User: The target is the Fe-S cluster assembly protein HesB from a Streptosporangiales bacterium.

Target sequence: MLALTDNAVSVIRQLASTTETPETTGVRIATSDEETLSLALAPEATDGDQVVENQGARVYLAGDAATLLNDRTLDAAVEEDGSVQFFVAPDAPETPQEG

Starting nanobody, numbered sequentially: QVQLVESGGGLVQAGGSLRLSCAASGNIYNINEMGWYRQTPGSQRELVATIRWGSDYGAGNTNYVDSVKGRFTISGDNAKNTVYLQMSSLKPEDTAVYYCNLTQGGTKYYIGSFYWGQGTQVTVSS

Reply: Every structure and outcome here is a prediction, with no binding measurements behind it.

User: What does Y109R do in the binder's CDR3?

Reply: Y109 forms a backbone-to-backbone hydrogen bond with target V88. The variant is about level with its parent in the prediction, so tyrosine stays. Arginine keeps the bond, which involves no side-chain atoms.

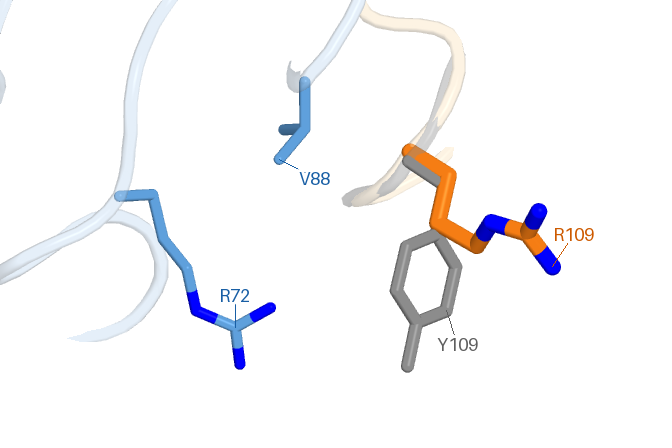
Y109R beside target R72 and V88, with the old side chain gray, the new one orange and target residues blue. Each close-up shows one of several predicted models, with close polar atoms joined by dashes; only those that persist from model to model count as bonds in the text.

User: And F114E, in the same loop?

Reply: F114 rests against target L39, A40, L41 and F86, and its backbone bonds to that of V84. The change is strongly disfavored by the calculation. No reliable pose emerges, probably because a charged carboxylate suits this hydrophobic patch poorly.

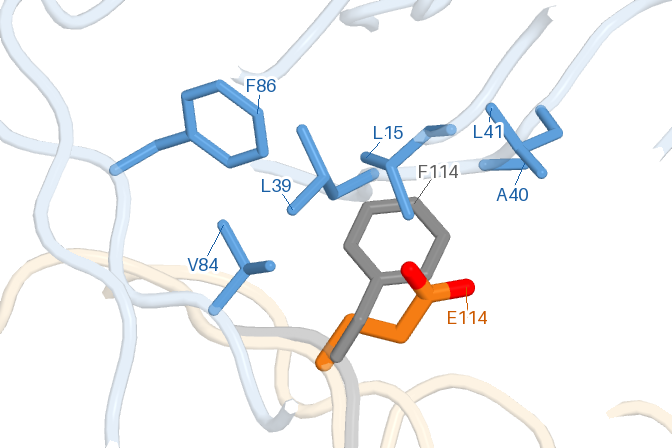
F114E laid onto the parent's pose, with target L15, L39, A40, L41, V84 and F86.

User: What about T103V?

Reply: T103, in CDR3, lies against target L39. Valine comes out ahead in the prediction, and this variant becomes the parent. The contact persists, and replacing a hydroxyl with a methyl likely gives the leucine a more hydrophobic partner of similar shape.

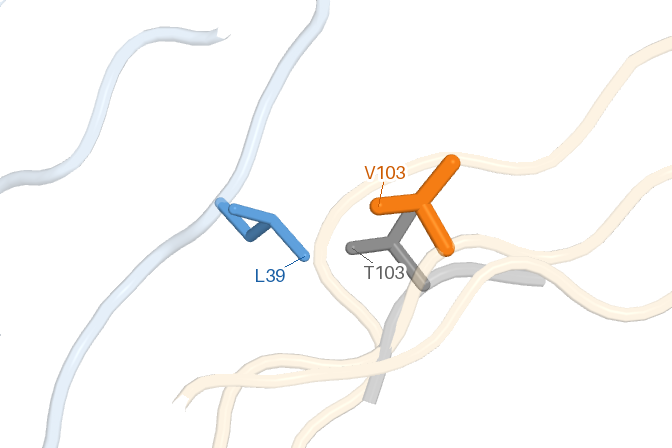
T103V next to target L39.

User: How does N30Y fare in CDR1?

Reply: N30 hydrogen-bonds to the backbone of target L37. The variant is a poorer predicted binder. Tyrosine contacts target S32 and T36 and bonds to S32, but the L37 bond disappears, as does one from binder S113 to target Q85. The gains apparently do not cover the losses.

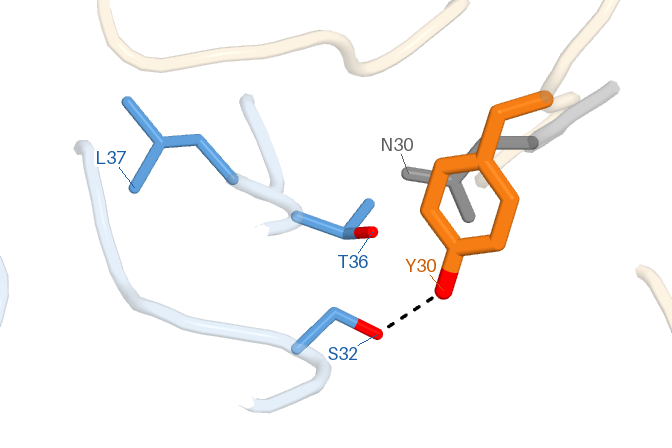
N30Y with target S32, T36 and L37.

User: What happens with G106S?

Reply: G106, in CDR3, pairs its backbone with that of target L37. Serine comes out far behind in the prediction. It bonds to L37's backbone, but the main-chain pairing is gone. Binder Y109 also loses its bond to target V88, and binder I111 its contact with target L69, suggesting that the loop shifts.

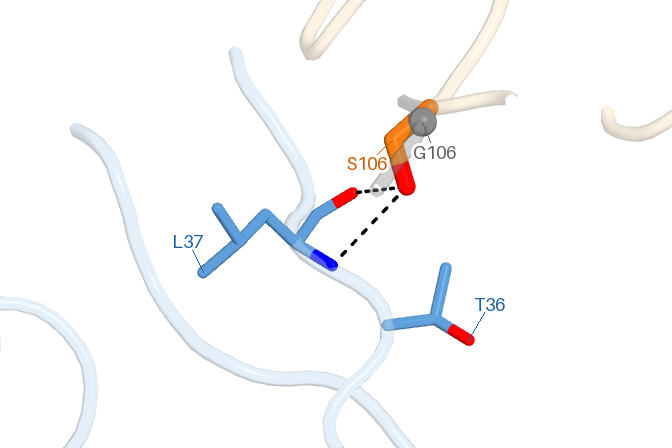
G106S near target T36 and L37.

User: And G106V, at that same glycine paired with target L37?

Reply: It is a much poorer predicted binder. Valine only grazes target T36 and L37 and loses the backbone bond, though binder N32 gains contact with target L39 and binder R52 bonds to target L41. The loop may have little room for a side chain here.

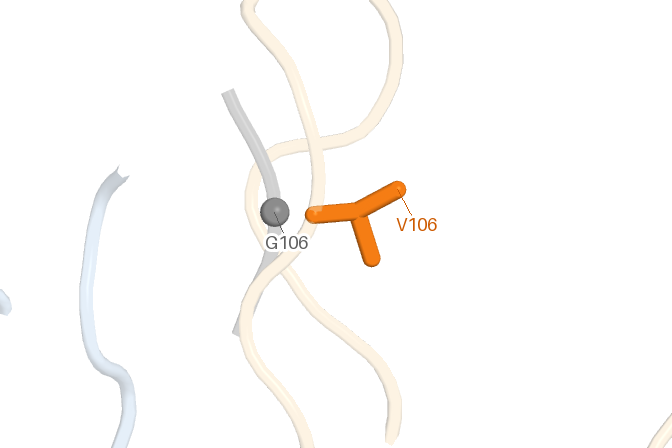
Close-up of G106V in the binder.

User: What does N32Y do?

Reply: N32, in CDR1, sits against target S38 and hydrogen-bonds to the backbone of L39. The calculation strongly disfavors tyrosine and finds no dependable pose. A bulky ring probably cannot reproduce the small amide's bond.

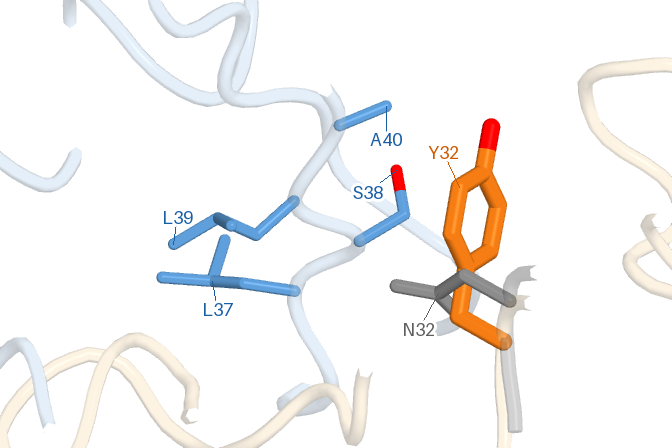
N32Y with target L37, S38, L39 and A40.

User: How about Y109L, where the backbone bonds to target V88?

Reply: Leucine comes out behind in the prediction. The bond survives, so the contacts do not explain the drop.

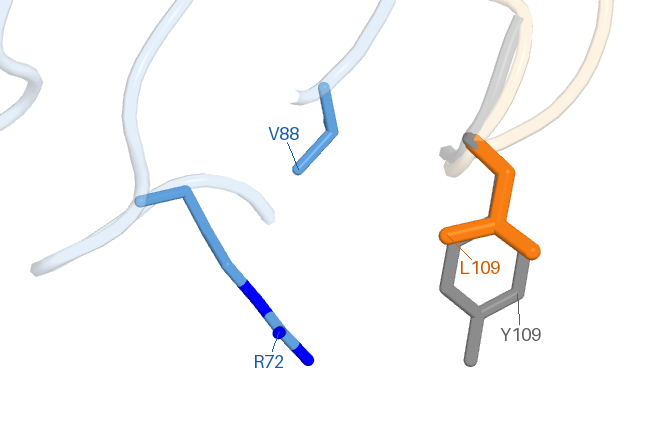
Y109L beside target R72 and V88.

User: What comes of G112Y?

Reply: G112, in CDR3, pairs backbone to backbone with target F86. The variant is a far poorer predicted binder, with no trustworthy placement on the target. Glycine may allow a close approach of the two chains that a ring obstructs.

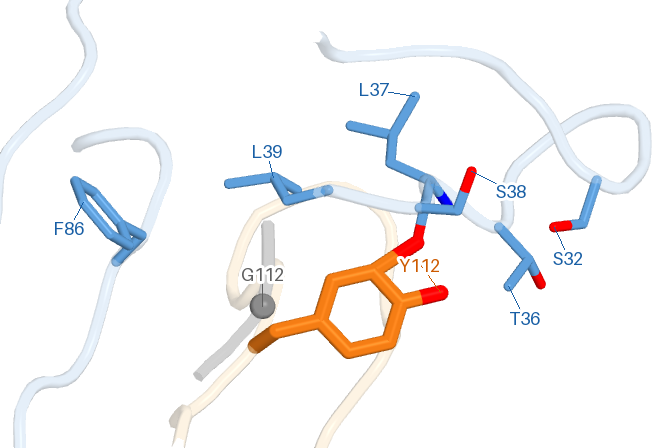
G112Y among target S32, T36, L37, S38, L39 and F86.

User: And G106I, replacing the glycine that bonds to target L37?

Reply: It is heavily disfavored by the calculation. Yet the backbone bond remains, and binder N30 and N32 gain contacts, so lost bonding cannot explain all the results here. Serine, valine and isoleucine may each strain a loop conformation that glycine adopts easily.

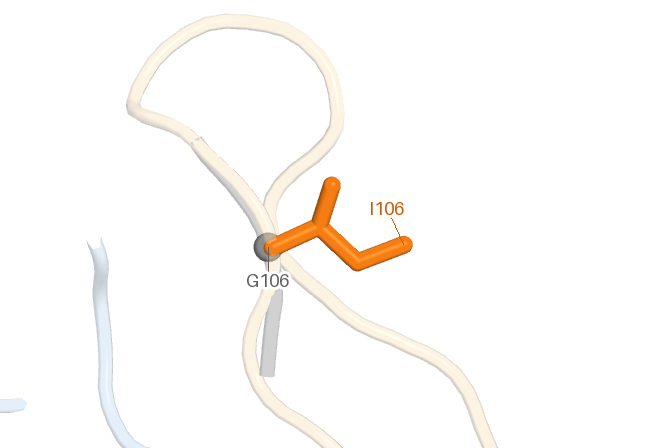
Close-up of G106I in the binder.

User: What does K108V do?

Reply: K108, in CDR3, touches target L68 and lies near R72, another positive charge. Valine comes out behind in the prediction. It contacts both residues without the repulsion, and binder R52 gains a bond to target L41, so the contacts offer no clear reason.

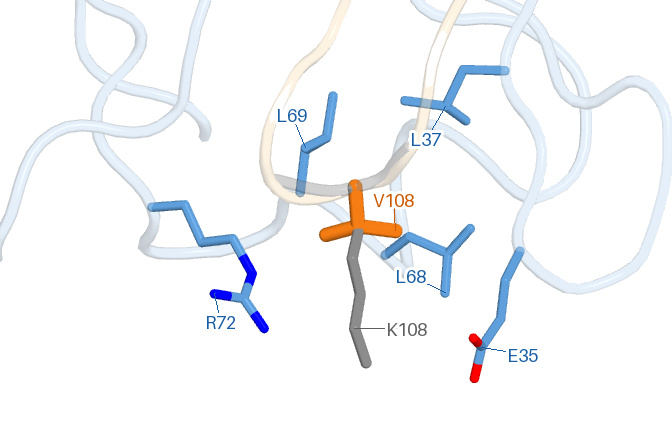
K108V with target E35, L37, L68, L69 and R72.

User: How does I28T fare?

Reply: I28, in CDR1, has no consistent contact with the target. The variant is a better predicted binder and becomes the parent, keeping T103V. Threonine has no lasting contact either. Binder K108 is no longer close to target R72, while binder S113 loses its bond to target Q85. The benefit may be indirect, but its cause is unclear.

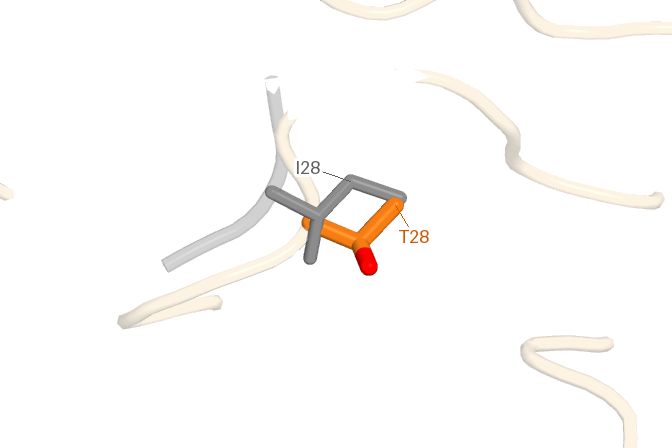
Close-up of I28T in the binder.

User: What about I111W?

Reply: I111, in CDR3, nestles among target I29, L37, L69, L74, F86, F87 and V88, with a backbone bond to F86. Tryptophan falls far behind in the prediction. It keeps the bond and most neighbors, reaching target L2 and losing F87. The pocket is probably too tight to hold an indole comfortably.

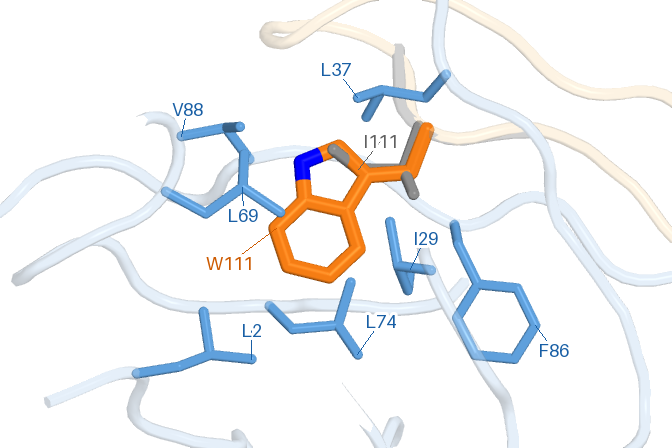
I111W amid target L2, I29, L37, L69, L74, F86 and V88.

User: And Y109E, at the tyrosine paired with target V88?

Reply: The calculation disfavors it. Glutamate keeps the backbone bond and adds a salt bridge to target R72, but the framework contacts rearrange. Binder L47 and D66 lose bonds to target T18 and E20 respectively, while binder R45 gains one to target T19. That shift, or the cost of desolvating a charge, may outweigh the bridge.

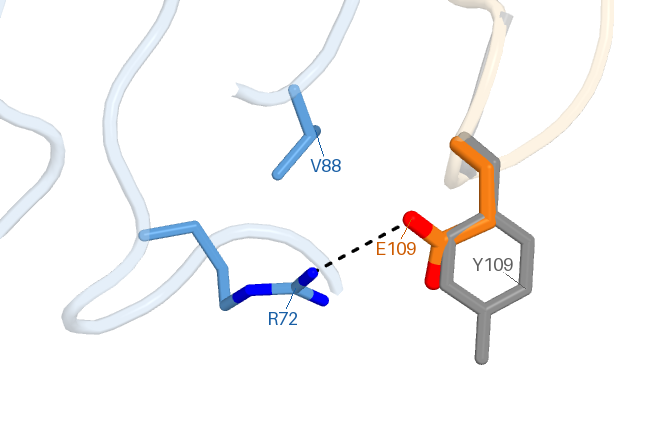
Y109E beside target R72 and V88.

User: What does G112Q do to the glycine paired with target F86?

Reply: It gives a much poorer predicted binder, without a reliable pose. Flexible glutamine fares like tyrosine, which suggests that this position needs glycine's small size or backbone freedom.

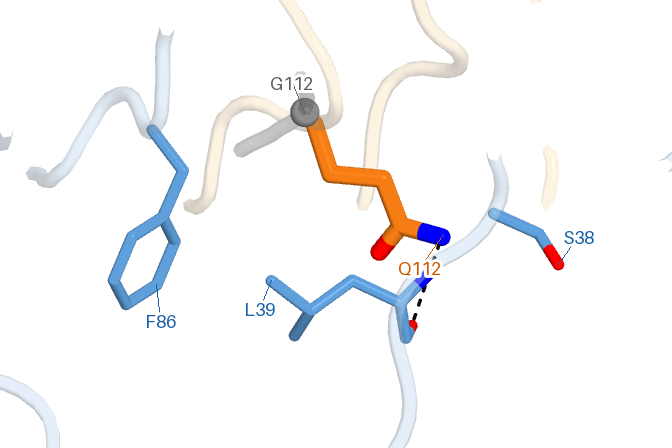
G112Q near target S38, L39 and F86.

User: How about N32R, where asparagine meets target S38 and bonds to L39?

Reply: Arginine comes out far behind in the prediction. It still touches S38, but bonds to target S32 instead of L39. It is probably too long to reach the backbone as asparagine does.

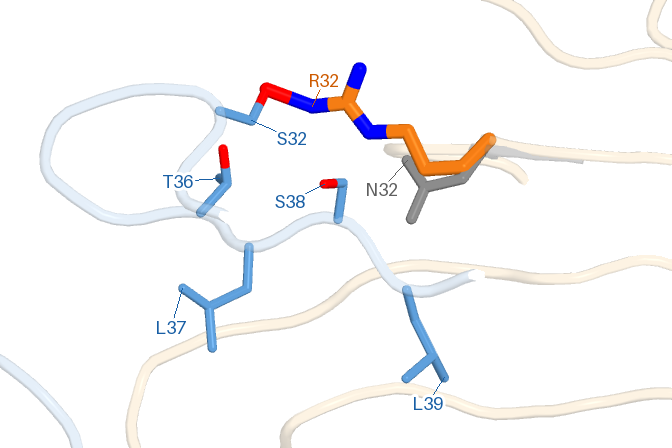
Binder change N32R with target S32, T36, L37, S38 and L39.

User: What happens with G105A?

Reply: G105, in CDR3, only brushes target L37 and L39. Alanine is disfavored by the calculation. It presses against target L37, S38 and L39, so the added contact may amount to crowding.

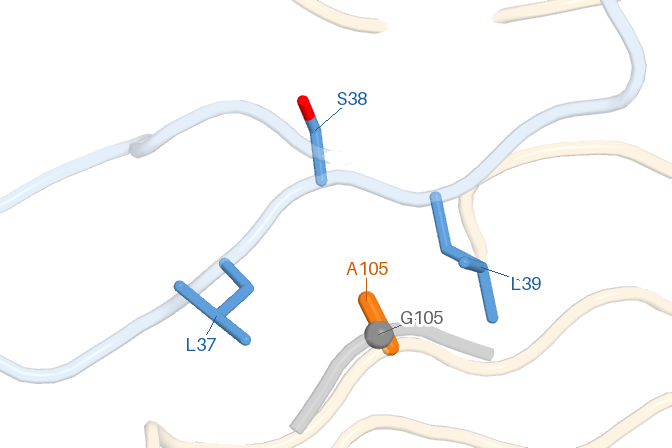
G105A against target L37, S38 and L39.

User: And N32F, at the asparagine contacting target S38 and L39?

Reply: This variant is a far poorer predicted binder. The ring lies against target S32 and S38 but cannot hydrogen-bond to L39, and binder N30, L47 and D66 also lose bonds to the target. As with tyrosine and arginine, losing a compact, well-placed amide is the likely cause.

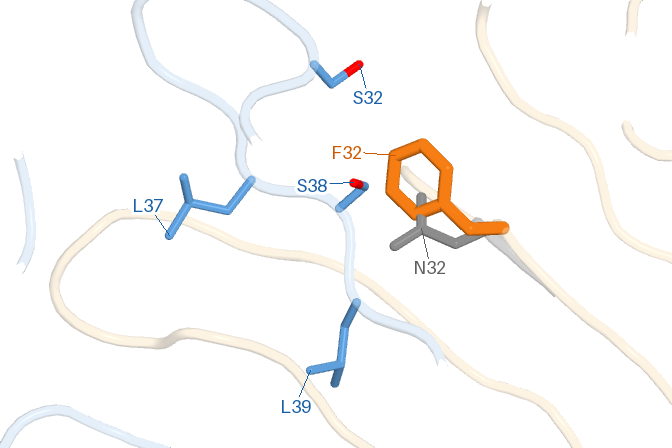
Binder change N32F with target S32, L37, S38 and L39.

User: Which design is best overall?

Reply: The one carrying I28T and T103V, which comes out far ahead of the start and has a confidently predicted interface.

Its sequence: QVQLVESGGGLVQAGGSLRLSCAASGNTYNINEMGWYRQTPGSQRELVATIRWGSDYGAGNTNYVDSVKGRFTISGDNAKNTVYLQMSSLKPEDTAVYYCNLVQGGTKYYIGSFYWGQGTQVTVSS

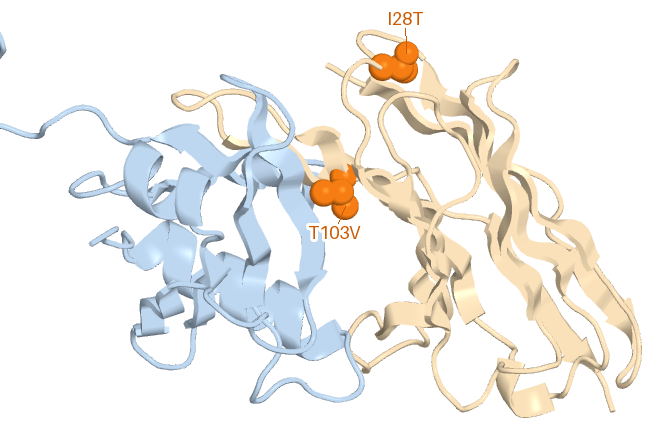
The final complex, with the target pale blue, the binder pale orange and the side chains from I28T and T103V as orange spheres.

User: What does this target want from a binder?

Reply: The predictions favor a CDR3 that pairs its backbone with the target's strands, with binder G106, Y109, G112 and F114 bonding to target L37, V88, F86 and V84 respectively. Hydrophobic side chains of fitting size support this pairing: binder I111 in the pocket around target I29 and L74, binder F114 against target L15, L39, L41 and F86, and binder V103 on target L39.

In CDR1, they favor asparagines at 30 and 32 for bonding to the target backbone, and threonine over isoleucine at 28. In CDR3, lysine is preferred to valine at 108, and tyrosine or arginine to leucine or glutamate at 109. The modelled framework adds contacts with target T18, E20, G82 and S83.

On the binder, the predictions argue against adding side chains at G105, G106 or G112, putting bulky residues at 30, 32 or 111, or placing a negative charge at 114. An extra contact or salt bridge does not by itself improve predicted binding.